The starting design was a helical minibinder of 64 residues, modelled against the bacterial transcriptional regulator MraZ.

Target sequence: MLMLTGEYEHTVDGKGRLFVTNKLRSQIDSEEYGSDFYLVLGANGILCLYPEKCFKKIALAGAPGTAAPDEAVAFERLSFALASKVELDRQGRLLLGDKIRRRARLSDSITLVGARDHIEVWNTEDWEQYLADNLAQYQQQMMQARKSVLQNESRELDL

Starting binder sequence: SLLARQQRVQKAGRIIAEEALRRREEGETVSELAARYRAEHGVKSEAEASAIFLQARWELRGLE

Predicted structure:
Amino acid sequence: MLMLTGEYEHTVDGKGRLFVTNKLRSQIDSEEYGSDFYLVLGANGILCLYPEKCFKKIALAGAPGTAAPDEAVAFERLSFALASKVELDRQGRLLLGDKIRRRARLSDSITLVGARDHIEVWNTEDWEQYLADNLAQYQQQMMQARKSVLQNESRELDL
Amino acid sequence: SLLARQQRVQKAGRIIAEEALRRREEGETVSELAARYRAEHGVKSEAEASAIFLQARWELRGLE
């Protein structure tokens, strides 16, 4: 099971290569998930790196259902067109193509963020501001989640 | 709907980014302009407010 965690500040080099740190790579069992990634353009220009076999599961789960077929077809078209397989080189770097870097408007200063089953690639300035704006709400949510767990444990003891 | 929310976020982001570029010399930040936009348009969802801010940052990078 993937449990990708942490934030890791890096730079994109002059050739568009991104180092994926050993701290992140060590969290991925290459026999279970593969050694390569799918690079996907996400919301608000945030790039996502999915371990190879994890991406296949997510893509199949997102297949069109019984909902409006035309909207589902349009979403599927862009989801696959904006995704590409990227391979680590011998030094643990991925090449980010010029086109997807322009679409993400990616700066040279980036932060990799573990997001359980994928890695997010943020402009560092945007990540720092996102934390500044959202940390207090996160802390309140953590406190509420702990209260809910304690309440559920009490109810189970009454059974 | 998801599409309608995305369209609102994209519109808000562009408005904020254009304002940030216009007011650059006045020292107003994207964060301050996004907070003003949120108040003026009644954006109550924290998730939507965050998406609008991130969209505005992305839009501004395209204008510079």

The binder leaned mainly on its third helix. Its L54 rested against the target's N44 and W122, while Q55 hydrogen-bonded to that same N44. Further along, binder W58 lay against target N44 and R105, and binder R57 and R61 met an acidic patch formed by target E125 and D126. All structures and effects on binding described here were computed, and however plausible, none was measured. Each variant was built on the baseline, the best design up to that point, and compared with it.

## Variant 1: position 51

Mutating A to K at position 51 gave a poorer predicted binder, and alanine stayed. In the third helix, A51 had only grazed the target's loop residue N44. The variant could not be placed reliably, but a long, positively charged side chain may have fitted badly beside this loop.

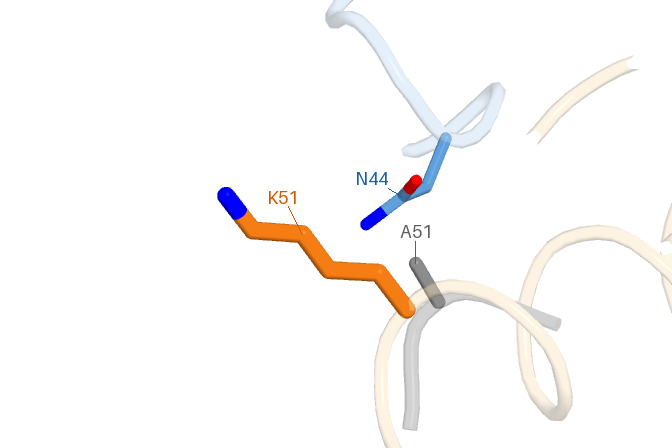
A to K at position 51 beside target N44, with the old side chain gray, the new one orange and target residues blue. The close-ups each come from a single predicted structure, whose polar contacts are dashed; the text counts only contacts that most of the models share.

## Variant 2: positions 54 and 61

L to Y at position 54, together with R to K at position 61, made a poorer predicted binder. L54 had packed against target N44 and W122, while R61 had lain against target R105 and N123 and formed a salt bridge with D126. No dependable pose emerged. Tyrosine adds bulk, and lysine keeps the charge but loses arginine's broad hydrogen-bonding group, so either could have been responsible. Neither was kept.

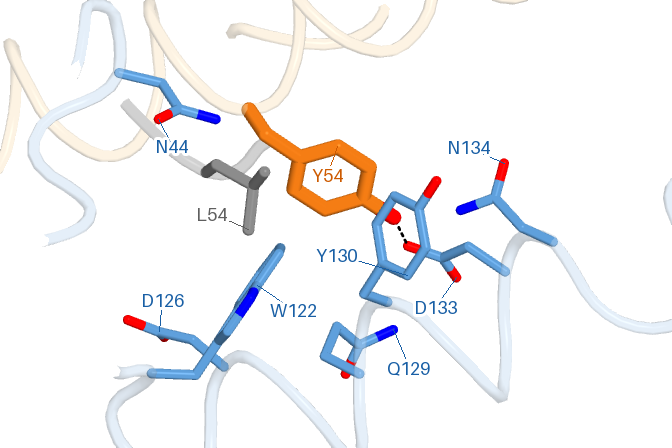
L to Y at position 54, with target residues including N44 and W122.

## Variant 3: position 53

With F to Q at position 53, predicted binding was about the same. The ring had rested on target Q129, whereas glutamine hydrogen-bonded to D133 on the same target helix. A polar contact apparently made up for the lost packing, and the baseline stood.

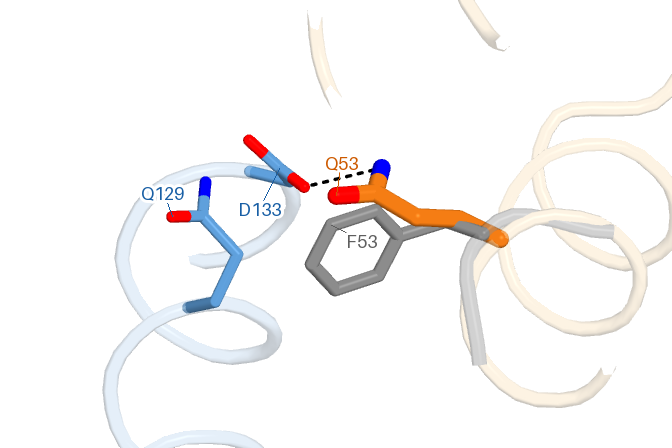
F to Q at position 53, near target Q129 and D133.

## Variant 4: position 61

R to L at position 61 produced a poorer predicted binder and was discarded. Its pose was uncertain, but leucine cannot supply the salt bridge that arginine had made with target D126. The loss of that charge pairing was a likely cause.

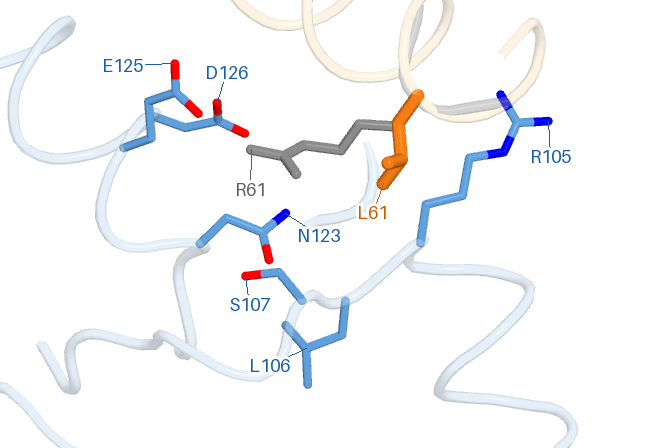
R to L at position 61, overlaid on the baseline pose near target R105, N123, E125 and D126.

## Variant 5: position 53

Neither a better nor a poorer predicted binder came from F to N at position 53. Like glutamine, asparagine exchanged packing on target Q129 for a hydrogen bond to D133, and binder R57 now packed against Q129. Phenylalanine was retained, although the ring seemed dispensable in this setting.

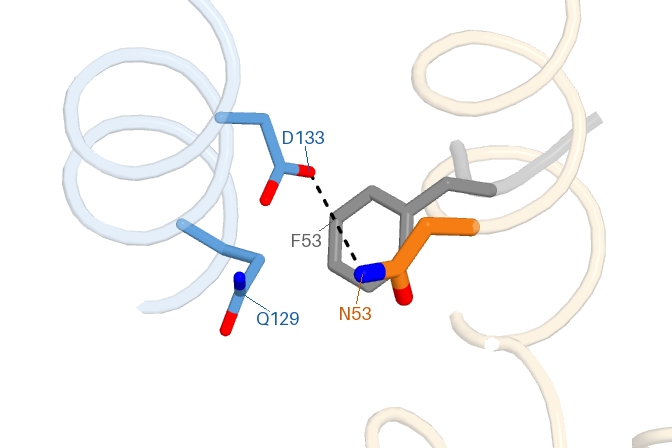
F to N at position 53, alongside target Q129 and D133.

## Variant 6: position 51

A to E at position 51 left predicted binding roughly unchanged and was not adopted. Alanine's light touch on target N44 gave way to an uncertain pose, so the contacts could not explain why glutamate was tolerated better than lysine.

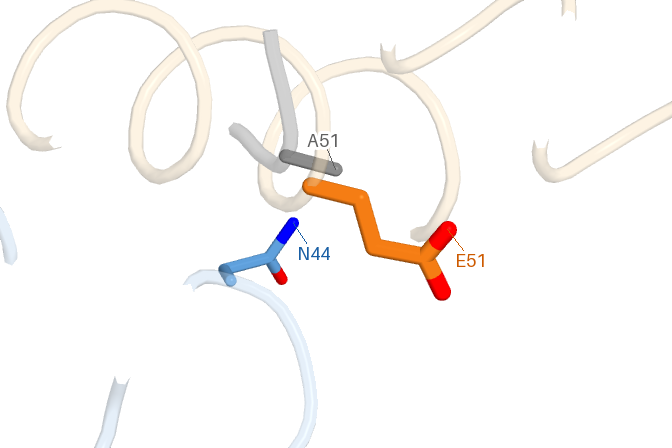
A to E at position 51, next to target N44.

## Variant 7: position 55

The variant with Q to R at position 55 was a far better predicted binder and became the baseline. Glutamine had hydrogen-bonded to target N44. Arginine packed against N44 and hydrogen-bonded to the backbone of target A43, suggesting that its longer reach secured the loop more fully.

Other contacts shifted too. Binder Q6 gained a hydrogen bond to target N44, F53 packed on target Y130, and W58 traded packing on target N44 for A104. Binder S50 lost its hydrogen bond to target N134.

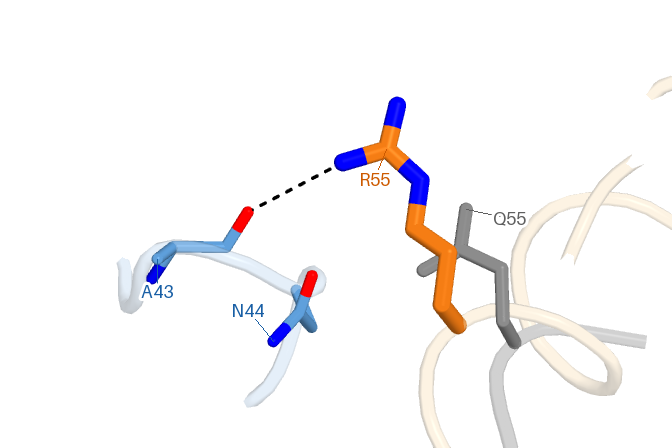
Q to R at position 55, with target A43 and N44.

## Variant 8: positions 54 and 58

Combining L to P at position 54 with W to Y at position 58 yielded a better predicted binder, and both were carried forward. Proline kept leucine's packing on target I46 and W122 but left N44. Tyrosine preserved tryptophan's packing on target G45, A104 and R105, along with hydrogen bonds to the R103 backbone and from its own backbone to R105. It also reached target L41.

Binder R55 gained a backbone-to-backbone hydrogen bond with target N44, while binder Q6 swapped its bond to N44 for packing on A43. The smaller side chains may have let the helix settle closer, despite proline's tendency to disturb helices. Neither mutation could be credited separately.

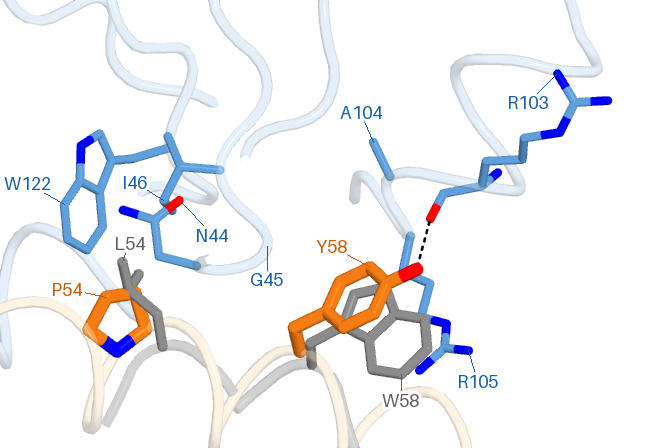
L to P at position 54 and W to Y at position 58, among target N44, I46, R103, R105 and W122.

## Variant 9: position 46

A far poorer predicted binder resulted from E to L at position 46, and glutamate stayed. This third-helix residue had only brushed target Q141, and the variant had no reliable pose. Such a slight contact did not explain the drop, though a hydrophobic side chain may have been unsuited to the interface edge.

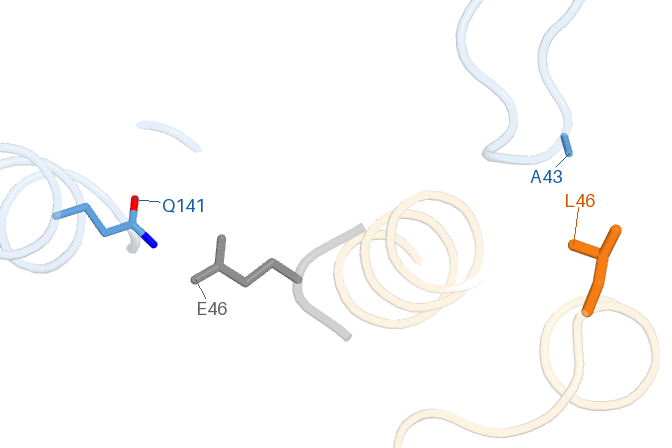
E to L at position 46, superimposed on the baseline pose with target A43 and Q141.

## Variant 10: positions 59 and 61

E to D at position 59, paired with R to Q at position 61, gave a much poorer predicted binder, and both were dropped. E59 had scarcely met target R105, whereas R61 had formed salt bridges with target E125 and D126. The new pose was uncertain. Losing the positive charge was the likelier cause, although the pair did not isolate it.

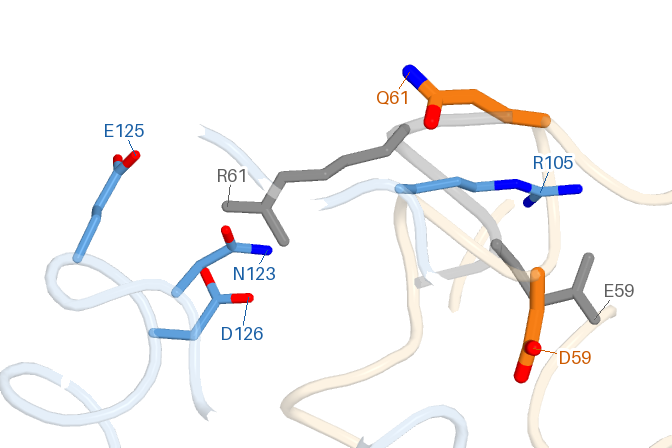
E to D at position 59 and R to Q at position 61, laid onto the baseline pose near target R105, N123, E125 and D126.

## Variant 11: position 61

Changing R to E at position 61 made a far poorer predicted binder, so arginine remained. No trustworthy pose was found. In the old arrangement, glutamate would have faced target E125 and D126, presumably turning attraction into repulsion.

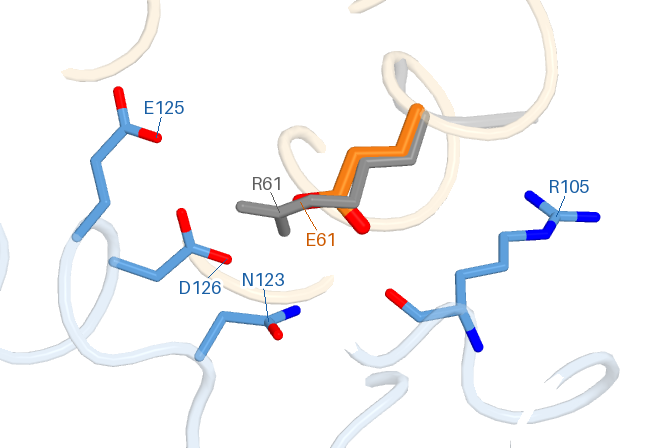
R to E at position 61, overlaid on the baseline pose beside target E125 and D126.

## Variant 12: position 51

A to N at position 51 gave a better predicted binder, which became the baseline. Where alanine had hardly reached target N44, asparagine packed against it and formed a hydrogen bond. A short, neutral amide seemed to match this neighbour better than the longer, charged lysine or glutamate, though those had been tested on an earlier baseline.

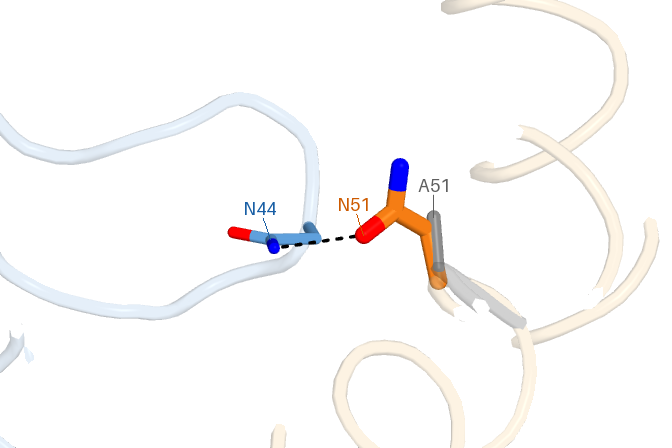
A to N at position 51, beside target N44.

## Variant 13: position 61

On this baseline, R to L at position 61 was a far poorer predicted binder and was rejected. Arginine had still packed on target R105 and N123 and paired with D126, while the leucine variant could not be positioned with confidence. The gains elsewhere apparently had not removed the need for arginine.

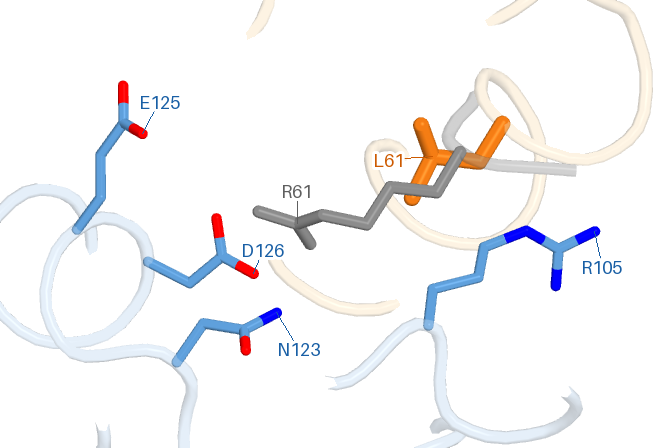
R to L at position 61, with target R105, N123, E125 and D126.

## Variant 14: positions 6 and 34

Q to N at position 6 and A to L at position 34 together produced a much poorer predicted binder, and neither was retained. Q6, in the first helix, had packed on target A43, while A34, in the second, had no lasting target contact. The variant's pose was unresolved. Asparagine may have been too short, or leucine may have disturbed the binder's own packing.

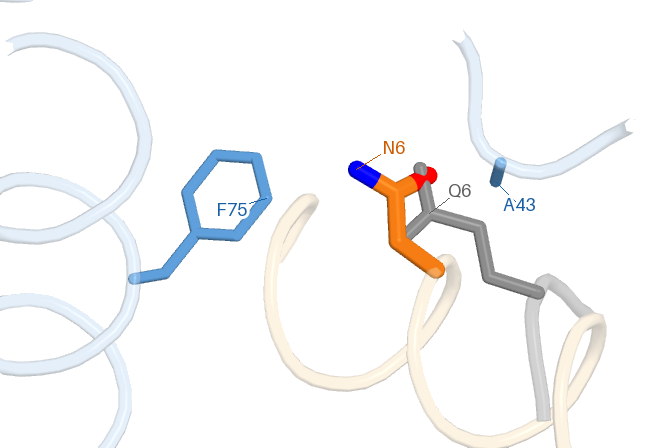
Q to N at position 6, superimposed on the baseline pose near target A43 and F75.

## Variant 15: positions 53 and 62

The pairing of F to W at position 53 with G to Q at position 62 was a far poorer predicted binder and was set aside. Tryptophan kept phenylalanine's packing on target D126, Q129 and Y130 and added W122. Glycine had only skimmed target R105, whereas glutamine packed on it and hydrogen-bonded to it through its own backbone. Binder L3 also reached target F75, but binder R57 lost its salt bridge to target E125.

Added contacts thus did not ensure improvement. The extra bulk may have strained the fit near the acidic patch, but neither mutation could be singled out.

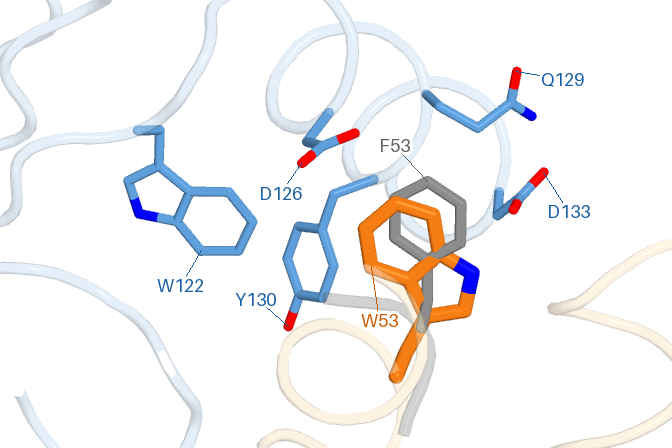
F to W at position 53, among target W122, D126, Q129, Y130 and D133.

## Variant 16: position 58

Y to D at position 58 left a far poorer predicted binder, and tyrosine was kept. Its ring had lain against target L41, G45, A104 and R105, with a hydrogen bond to the R103 backbone. The variant lacked a credible pose. Small, charged aspartate probably could not fill a partly nonpolar site that had accommodated both tryptophan and tyrosine.

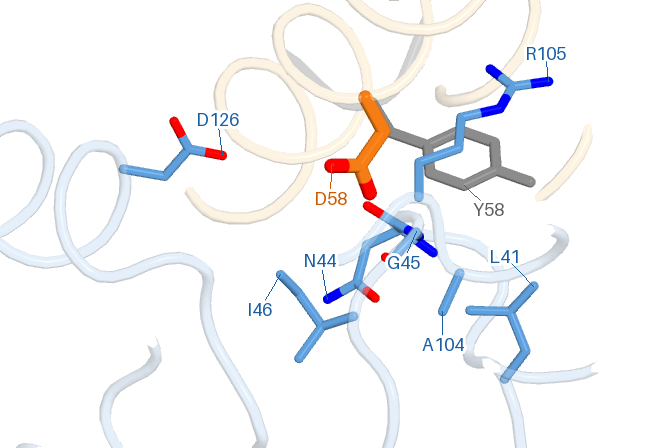
Y to D at position 58, laid onto the baseline pose with target L41, G45, A104 and R105.

## Variant 17: position 46

Predicted binding barely moved with E to T at position 46, so the baseline held. Glutamate had just grazed target Q137, threonine made no persistent contact, and binder S31 gained packing on target Q129. Taken with the leucine result, this suggested that polarity mattered here more than charge or any particular contact.

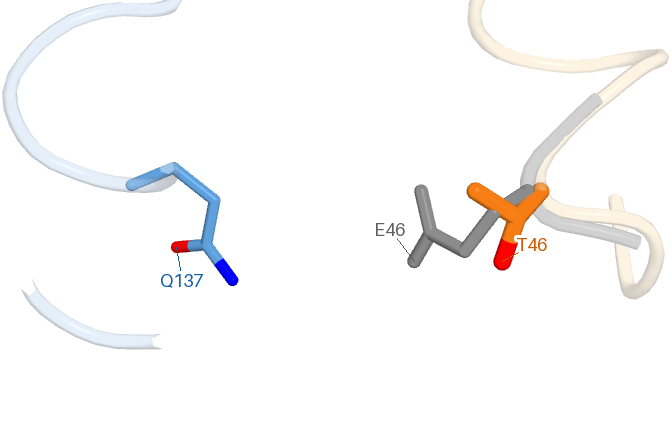
E to T at position 46, with target Q137.

## Variant 18: positions 4 and 46

A to E at position 4, combined with E to T at position 46, gave a comparable predicted binder, and neither was adopted. Position 4, in the first helix, had no stable target contact before or after, and threonine again gave up the faint touch on target Q137. Binder L3 packed on target F75 without evident benefit.

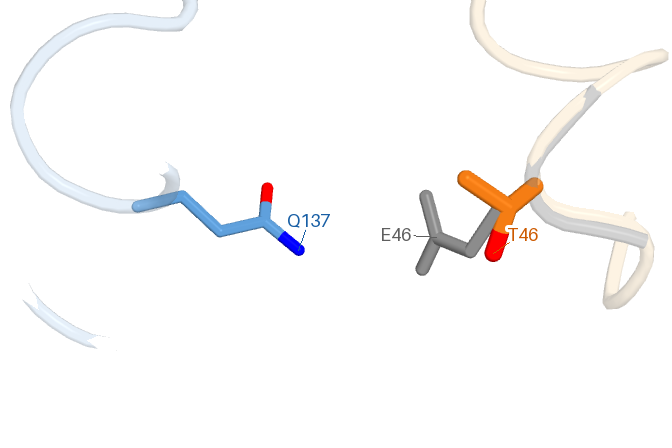
E to T at position 46, shown with target Q137.

## The resulting design

The best design was variant 12, a far better predicted binder than the start, with a confidently modelled interface. It carried A to N at position 51, L to P at position 54, Q to R at position 55 and W to Y at position 58.

Final binder sequence: SLLARQQRVQKAGRIIAEEALRRREEGETVSELAARYRAEHGVKSEAEASNIFPRARYELRGLE

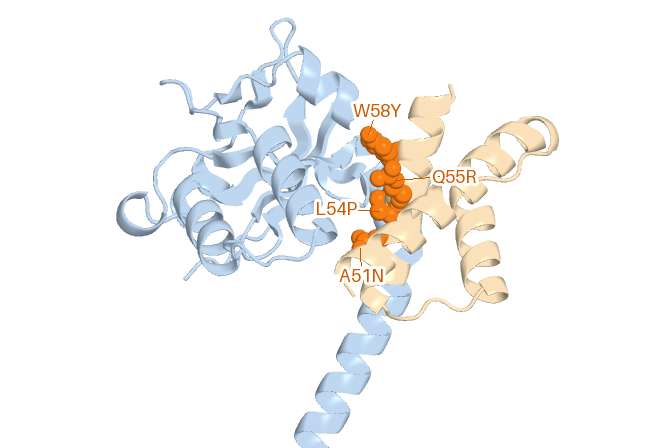
The whole final complex, with the target pale blue, the binder pale orange and side chains that differ from the start as orange spheres.

## What MraZ wants from a binder

The predictions favored a binder whose third helix carried the interface. At the target's A43 and N44 loop, they preferred a short neutral amide at binder position 51 and arginine at 55, the mutation behind the largest gain. Beside the loop, they favored compact nonpolar packing from position 54 onto target I46 and W122, and an aromatic at 58 able to hydrogen-bond to the target's R103 backbone. Proline and tyrosine met these needs, but were tested only as a pair.

At the target's acidic E125 and D126, the predictions favored arginine at binder position 61, since every variant replacing it fared worse. Binder R57 also paired with this patch, though it was never mutated. Position 53 accepted phenylalanine or, on the starting design, an amide, and position 46 accepted either polar residue tried.

The predictions argued against removing or reversing the charge at binder position 61, and against aspartate at 58, lysine at 51 and leucine at 46. Added bulk at 53, 54 or 62 was also suspect, although that evidence came only from paired mutations.